Target, the HTH-type transcriptional activator RhaR from Bacteroidota (possibly a single domain of it): MSTGQLEIAENSPDKYLLEKMMKIVQLRYSDPLFNVSVFIEELGISRSLLHKKLQSLVGQSAGRFIRNYRLNKAKEIISIHPGMNISEVAYSVGFNDPKYFTRCFTKRYGVAPSVYSLNLHES

Starting binder, a nanobody (VHH) of 115 residues: EVQLVESGGGLVQTGDSLRLSCAASGSLSSYDFMAWFRQAPGKQRELVARVTSYGSTDYADFAKVRFTISRDTAKQTVYLQMSSLRPEDTAVYYCAVFIGGRPYWGQGTQVTVSS

Predicted starting complex, target first:
Amino acid sequence: MSTGQLEIAENSPDKYLLEKMMKIVQLRYSDPLFNVSVFIEELGISRSLLHKKLQSLVGQSAGRFIRNYRLNKAKEIISIHPGMNISEVAYSVGFNDPKYFTRCFTKRYGVAPSVYSLNLHES
Amino acid sequence: EVQLVESGGGLVQTGDSLRLSCAASGSLSSYDFMAWFRQAPGKQRELVARVTSYGSTDYADFAKVRFTISRDTAKQTVYLQMSSLRPEDTAVYYCAVFIGGRPYWGQGTQVTVSS
Repeated sequence: MSTGQLEIAENSPDKYLLEKMMKIVQLRYSDPLFNVSVFIEELGISRSLLHKKLQSLVGQSAGRFIRNYRLNKAKEIISIHPGMNISEVAYSVGFNDPKYFTRCFTKRYGVAPSVYSLNLHES
Repeated sequence: EVQLVESGGGLVQTGDSLRLSCAASGSLSSYDFMAWFRQAPGKQRELVARVTSYGSTDYADFAKVRFTISRDTAKQTVYLQMSSLRPEDTAVYYCAVFIGGRPYWGQGTQVTVSS
């Protein structure tokens, strides 16, 4: 599933919900205490409904959705700010443990964040 | 454009308390979090504590019991209350604000804890 490709009928209830979900995550992703429970509370829907909707719309659990959003932001930050060390990148996107961040990034993208940065900025 | 000024460092004895302050110049209408980091000689800079724009706090393990981060949003100031200080806490303490994922650093304030 590509995180950047969402095709939903215009003006549908699902489009409105997805836009609200994206706005909340965009505002909160860097907060290390933002999690599924906080996400549900801010959306005002049940946990089961959120999971069903995220699975149907983007093919992800709510926890994975938040984590993958953070990891995608980390890729952006590495690309834009080559001077940031990896622990700073991890903190900037809402992780509180740089070792865990590195494992998640590597699992998702196949390369460590430091290697990704080197490959992107090598001249 | 964003500038941070730390104050409150100094030379203290083991067991003492110390309060660091960090004031942001200019308007902070939007930011991710403000934080304290520290760097001892020969070591990498490490997170001490942070507070998000929503008021949530997060601490390094060594700081959880002895240190408290707080903020005054009206004054755009964060504080680090340090108690039961030990020689291992000797470091330059840096204030940072993260905006759009990018850190802006203060100049640092020295904390030296003598035995």

The site spans the target's Arg28 to Leu33 and a second region running from Ile77 to Asn96. In the starting complex, the binder's Phe33, Phe37, Leu47 and Arg50 gather around target Tyr91, and Arg50 also hydrogen-bonds to the target backbone at Tyr91 and Phe95. CDR2 covers target Arg28, Asp31, Pro32 and Leu33, while CDR3 meets His81, Met84 and Ser92. The binder's framework residue Arg45 forms a salt bridge with target Glu88.

Residues are numbered sequentially along each chain, without an antibody numbering scheme, and all substitutions are in the binder. Every structure and every change in binding described here is computed, not measured.

## Trial 1: F33Y and T57Y

The F33Y/T57Y variant is predicted to bind the target far worse than the starting design. Phe33 in CDR1 rests against target Tyr91 and Ser92, whereas Thr57 in CDR2 only grazes target Leu33. The variant cannot be placed reliably, so its contacts are unknown. Either a hydroxyl added to a packed ring or the extra bulk at position 57 could be responsible.

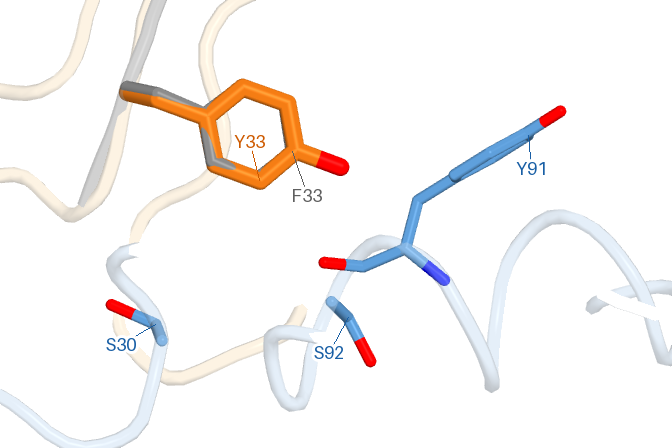
F33Y, laid onto the earlier design's pose, beside target Ser30, Tyr91 and Ser92, with the old side chain gray, the new one orange and target residues blue. These views use one predicted model apiece and draw its polar contacts as dashes; the text counts only contacts that most of the models share.

## Trial 2: G101S

Scoring G101S suggests much poorer binding. Gly101 in CDR3 lightly touches target Ile77, Met84 and Ser92, and with serine the model settles on no dependable complex. There may be no room for a side chain here, or the loop may need a backbone conformation that glycine adopts most easily.

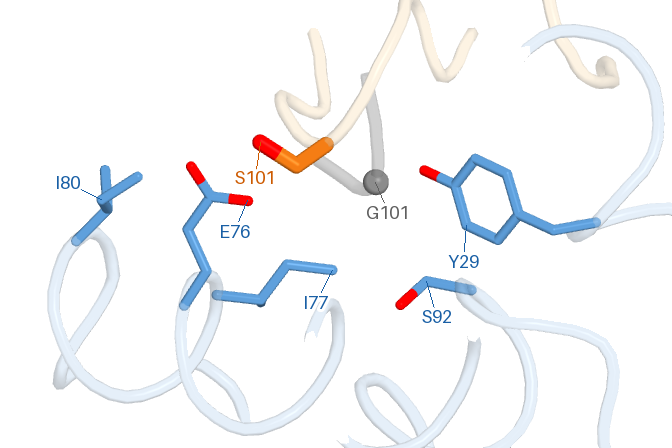
G101S with target Tyr29, Ile77, Ile80 and Ser92.

## Trial 3: F33Q and D58S

Together, F33Q and D58S leave the binder's predicted hold on the target looser than that of the running best. Glutamine replaces the ring that meets target Tyr91 and Ser92, and serine shortens the CDR2 side chain lying against target Pro32. The variant's placement is uncertain. Losing aromatic packing is a plausible cost, but this trial cannot separate the two substitutions.

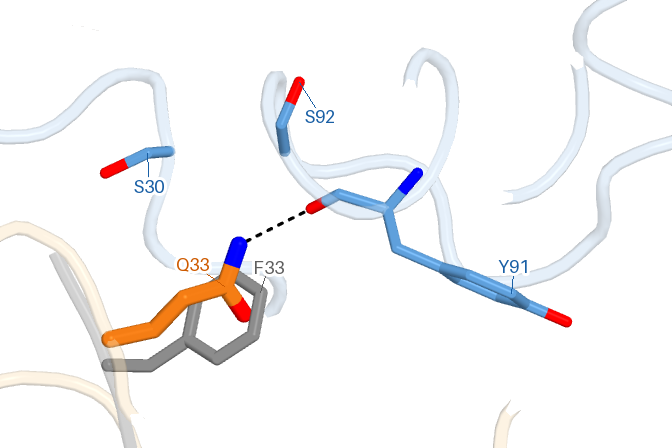
F33Q with target Ser30, Tyr91 and Ser92.

## Trial 4: P103A

The complex with the P103A variant is predicted to be much weaker than that of the running best. Pro103 in CDR3 sits against target Met84, and the alanine variant has no well-defined binding mode. Proline offers a nonpolar ring and also restrains the backbone, so alanine may sacrifice both packing and loop shape.

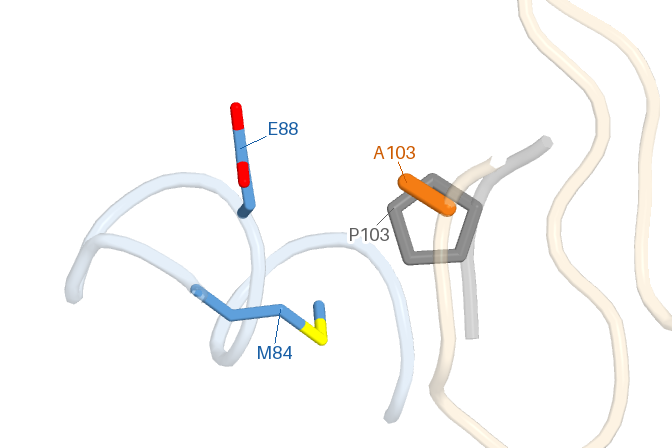
P103A with target Met84 and Glu88.

## Trial 5: F98Y

The F98Y variant is dropped, with far worse predicted binding. Phe98 in CDR3 contacts target Ser92, and no trustworthy arrangement emerges for tyrosine. The two side chains differ only by a hydroxyl, which suggests that this position has little spare room or poorly accommodates a polar group.

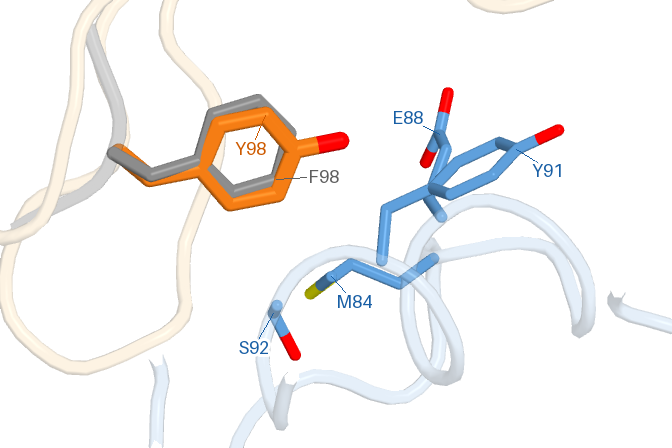
F98Y with target Met84, Glu88, Tyr91 and Ser92.

## Trial 6: T52D and R102H

Scoring T52D with R102H suggests a large loss of binding. Thr52 in CDR2 lies against target Asp31, and Arg102 in CDR3 against target His81. The new contacts cannot be determined. Aspartate would bring a negative charge next to Asp31, while histidine lacks the reach and most of the charge of arginine, so either could contribute.

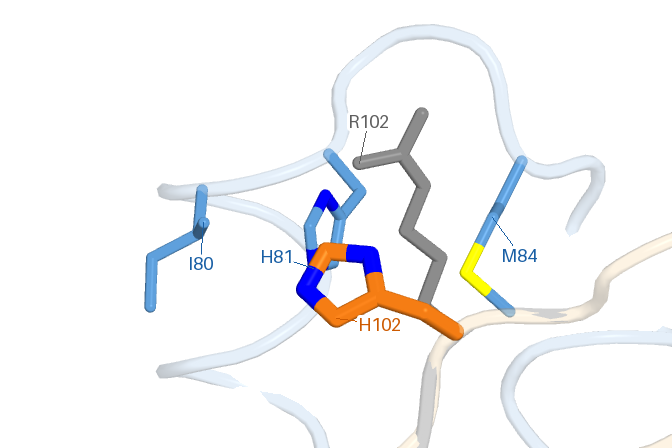
R102H, laid onto the earlier design's pose, with target Ile80, His81 and Met84.

## Trial 7: P103L

P103L leaves the modelled hold on the target far looser. Leucine might seem a good partner for target Met84, which the binder's Pro103 touches, yet the variant finds no convincing position. Since both a smaller and a larger nonpolar residue fare badly, proline's particular shape or rigidity probably matters more than hydrophobicity.

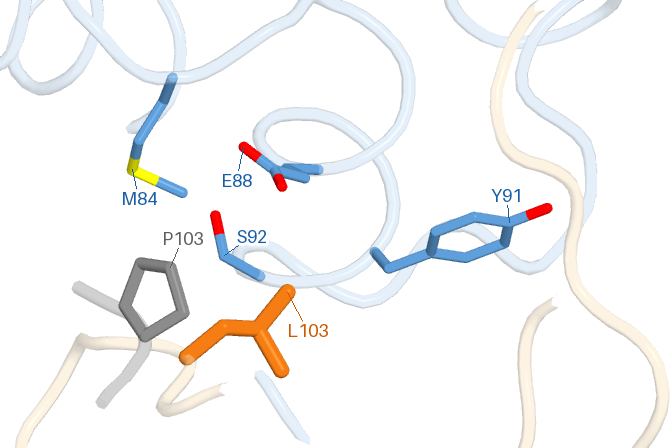
P103L with target Met84, Glu88, Tyr91 and Ser92.

## Trial 8: R102L

The R102L complex is expected to be much less tight than that of the running best. Arg102 lies along target His81, and the leucine variant cannot be docked with any certainty. This substitution is made alone, so the arginine itself appears important, perhaps for its length or for a flat, charged end that can lie against a histidine ring.

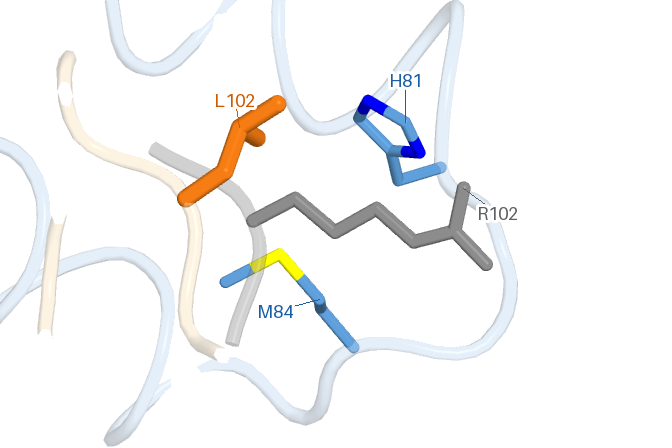
R102L with target His81 and Met84.

## Trial 9: Y54R and S56R

The Y54R/S56R variant is predicted to bind far worse. In CDR2, Tyr54 leans on target Arg28, while Ser56 hydrogen-bonds to target Asp31 and touches Leu33. The variant's contacts are unresolved. Although arginine could in principle pair with Asp31, it may be too long for position 56, and at position 54 it may be repelled by Arg28. Neither effect is isolated.

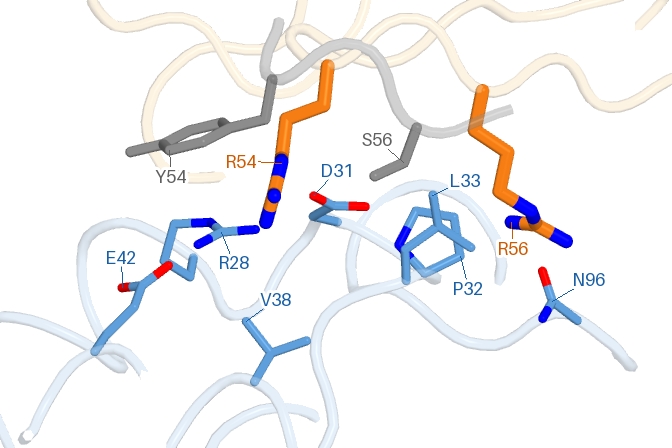
Y54R and S56R with target Arg28, Asp31, Pro32 and Leu33.

## Trial 10: T52S

Scoring T52S suggests essentially unchanged binding, and the substitution is not carried forward. Thr52 sits against target Asp31, whereas serine only brushes it. The threonine methyl group therefore seems to contribute little when a small, neutral side chain with a hydroxyl remains.

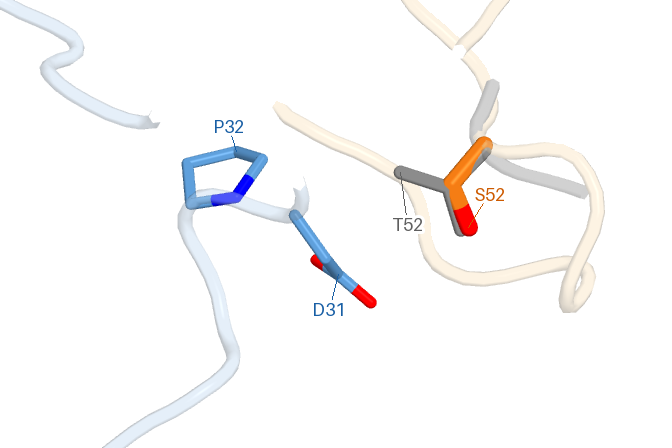
T52S with target Asp31 and Pro32.

## Trial 11: D32Q and G100A

D32Q and G100A tighten the predicted hold on the target, and this variant becomes the running best. In CDR1, Asp32 lies against target Ser30, while the longer, neutral Gln32 hydrogen-bonds to the backbone of target Ser92. In CDR3, Gly100 has no consistent partner, and Ala100 just reaches target His81. Elsewhere, the binder's Phe98 gains contact with target Glu88, and Arg45 loses its salt bridge to that residue.

Glutamine can donate a hydrogen bond to a backbone carbonyl, which aspartate ordinarily cannot, and alanine may steady the loop. Both are plausible contributions, but the gain belongs to the pair.

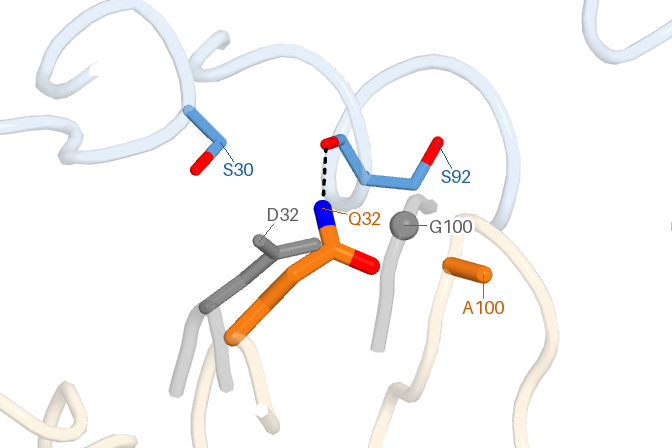
D32Q and G100A with target Ser30 and Ser92.

## Trial 12: Q32L

The complex with the Q32L variant is computed to be far weaker than that of the running best. Leucine cannot make the hydrogen bond from Gln32 to the backbone of target Ser92, and the model no longer locates the binder reliably. This supports a polar role for position 32, though it does not show how much D32Q contributes to the preceding gain.

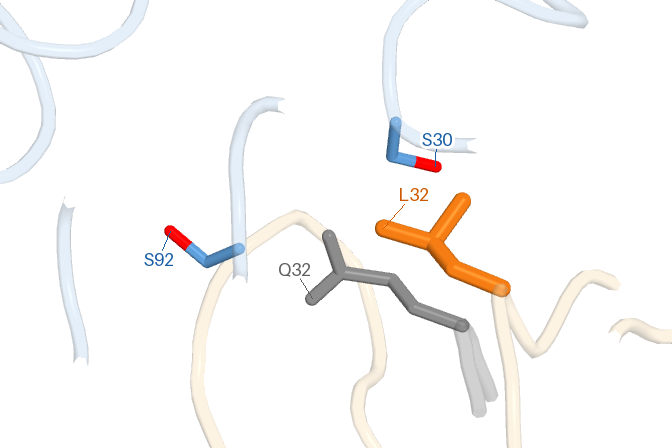
Q32L with target Ser30 and Ser92.

## Trial 13: D58S

The D58S variant is predicted to bind better and becomes the running best, retaining Gln32 and Ala100. Asp58 presses against target Pro32, whereas Ser58 only skims Pro32 and Leu33. Around it, the binder's Arg50 gains a hydrogen bond to target Asn96, Tyr54 gains one to Asp31, and Phe33 gains contact with Ser92. The binder's Ser56 loses its packing against target Leu33.

Removing a negative charge near target Pro32 and Asp31 may let CDR2 settle more favorably. The result also points toward F33Q as the source of the loss in trial 3, although the background differs.

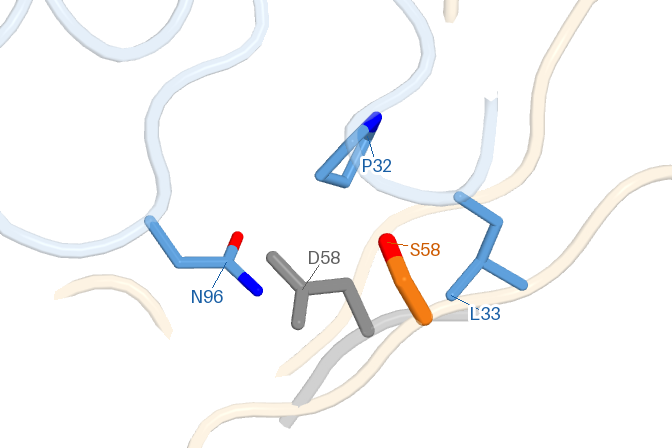
D58S with target Pro32, Leu33 and Asn96.

## Trial 14: Y59L

Scoring Y59L suggests about the same binding, so the running best keeps its tyrosine. Tyr59 in CDR2 makes only glancing contact with target Asn96, and leucine makes no lasting contact at all. The position appears peripheral to the interface.

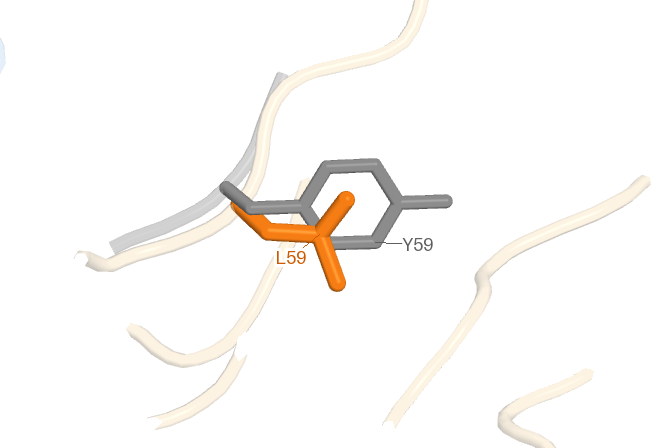
Y59L, with no target residue close enough to be drawn.

## Trial 15: F98L and G101S

F98L with G101S leaves the predicted hold much looser. The pair removes the ring that meets target Ser92 and adds a side chain where Gly101 approaches target Ile77, Met84 and Ser92. No credible complex results. G101S alone is already strongly unfavorable in trial 2, so the effect of leucine at position 98 remains unknown.

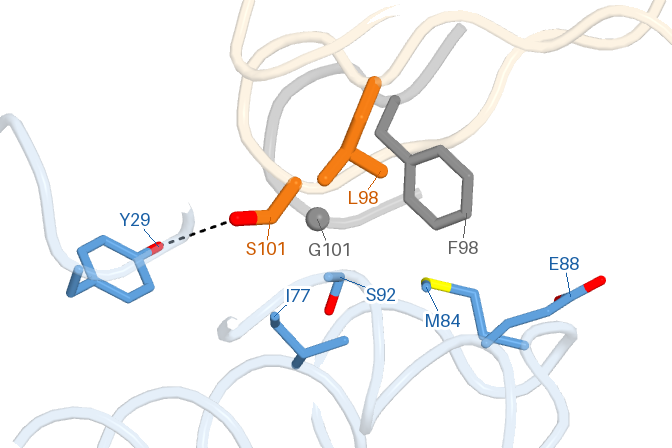
F98L and G101S with target Ile77, Met84, Glu88 and Ser92.

## Trial 16: F98W

The F98W complex is predicted to be far less tight than that of the running best. Where Phe98 contacts target Ser92, tryptophan lies against Glu88, Tyr91 and Ser92 and hydrogen-bonds to Ser92. New hydrogen bonds also join the binder's Gln32 to target Ser30 and the backbone of Gly101 to target Ser92, while the binder's Phe33 loses its contact with Ser92.

These richer contacts do not explain the loss. Taken with F98Y, the result suggests that a ring larger or more polar than phenylalanine disturbs the fit.

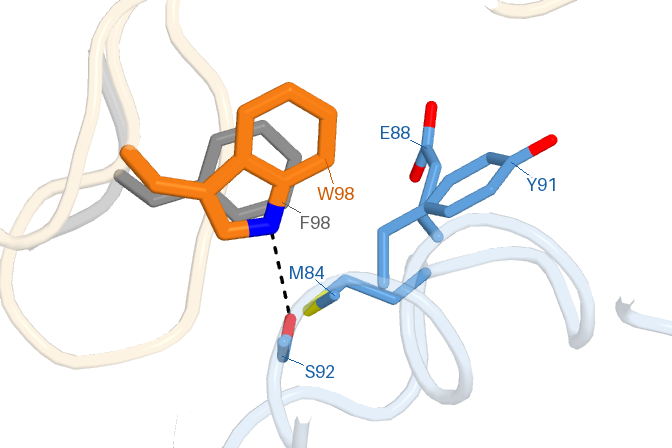
F98W with target Met84, Glu88, Tyr91 and Ser92.

## Trial 17: F33Q and P103L

The F33Q/P103L variant is dropped, as its predicted binding is far worse. It gives up the aromatic ring against target Tyr91 and Ser92 along with the proline against target Met84, and its position on the target is indeterminate. Given trial 7, P103L could account for the loss alone, so this adds little evidence about position 33.

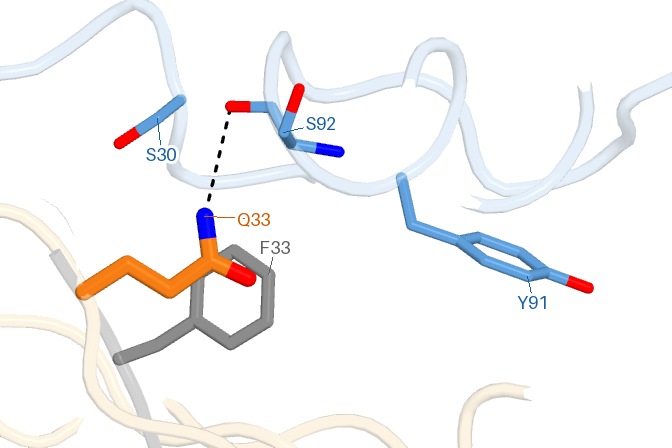
F33Q with target Ser30, Tyr91 and Ser92.

## Trial 18: P103S

Scoring P103S suggests much weaker binding. With serine in place of the proline that meets target Met84, the model again gives no reliable complex. Small nonpolar, large nonpolar and small polar replacements all fare badly, consistent with a need for the proline ring itself.

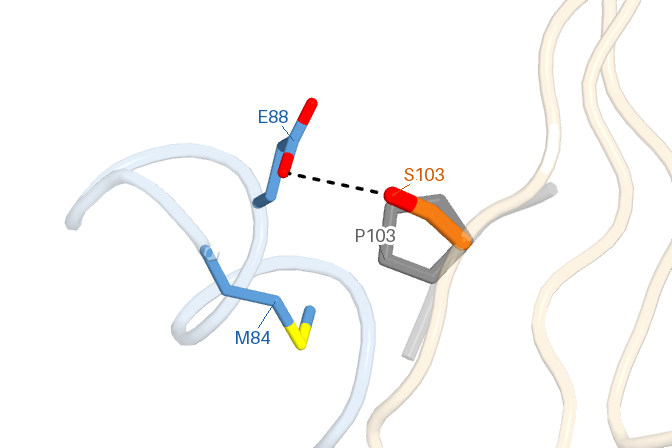
P103S with target Met84 and Glu88.

## The final design and what the target favors

The best design overall is the variant from trial 13, which carries D32Q, D58S and G100A. Its interface is modelled with confidence, and it is predicted to bind far better than the starting design.

Final sequence: EVQLVESGGGLVQTGDSLRLSCAASGSLSSYQFMAWFRQAPGKQRELVARVTSYGSTSYADFAKVRFTISRDTAKQTVYLQMSSLRPEDTAVYYCAVFIAGRPYWGQGTQVTVSS

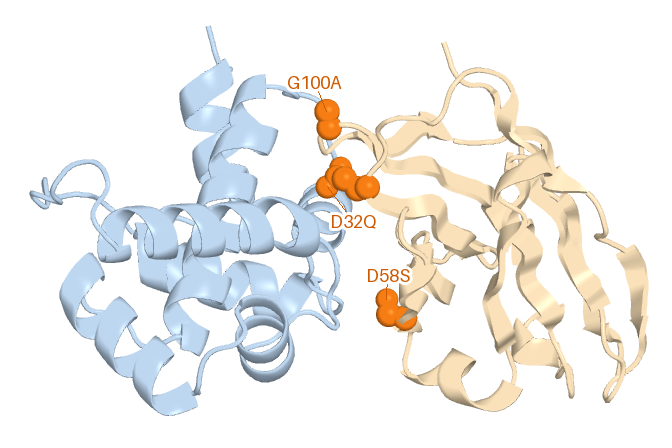
The whole final complex, with the target pale blue, the binder pale orange and the side chains that differ from the start shown as orange spheres.

The predictions favor a closely fitted, aromatic surface around target Tyr91 and Ser92. The binder's Phe33, Phe37 and Leu47 surround Tyr91, Phe98 meets Ser92, and Trp105 rests against Glu88. Position 98 favors phenylalanine over tyrosine or tryptophan. Phenylalanine is also the safest choice at position 33, although its replacements appear only in pairs and positions 37, 47 and 105 are untested.

Hydrogen bonds complement this packing. The binder's Gln32 touches target Ser30 and bonds to the backbone of Ser92, and leucine there is strongly disfavored. Arg50, which is never varied, bonds to target Asn96 and to the backbone of Ser30, Tyr91 and Phe95. Near target Asp31 and Pro32, the predictions favor neutral polar side chains on the binder: Tyr54 and Ser56 as hydrogen-bond partners for Asp31, threonine or serine at position 52, and serine over aspartate at position 58. Position 59 tolerates leucine without benefit.

Against target His81 and Met84, the predictions favor keeping the binder's Gly101, Arg102 and Pro103, beside an Ala100 whose backbone hydrogen-bonds to His81 in the final model. They argue against replacing those three residues, enlarging the ring at position 98, or placing arginines at both 54 and 56. Additional contacts alone are a poor guide, since the predicted gains come from modest changes around a preserved core.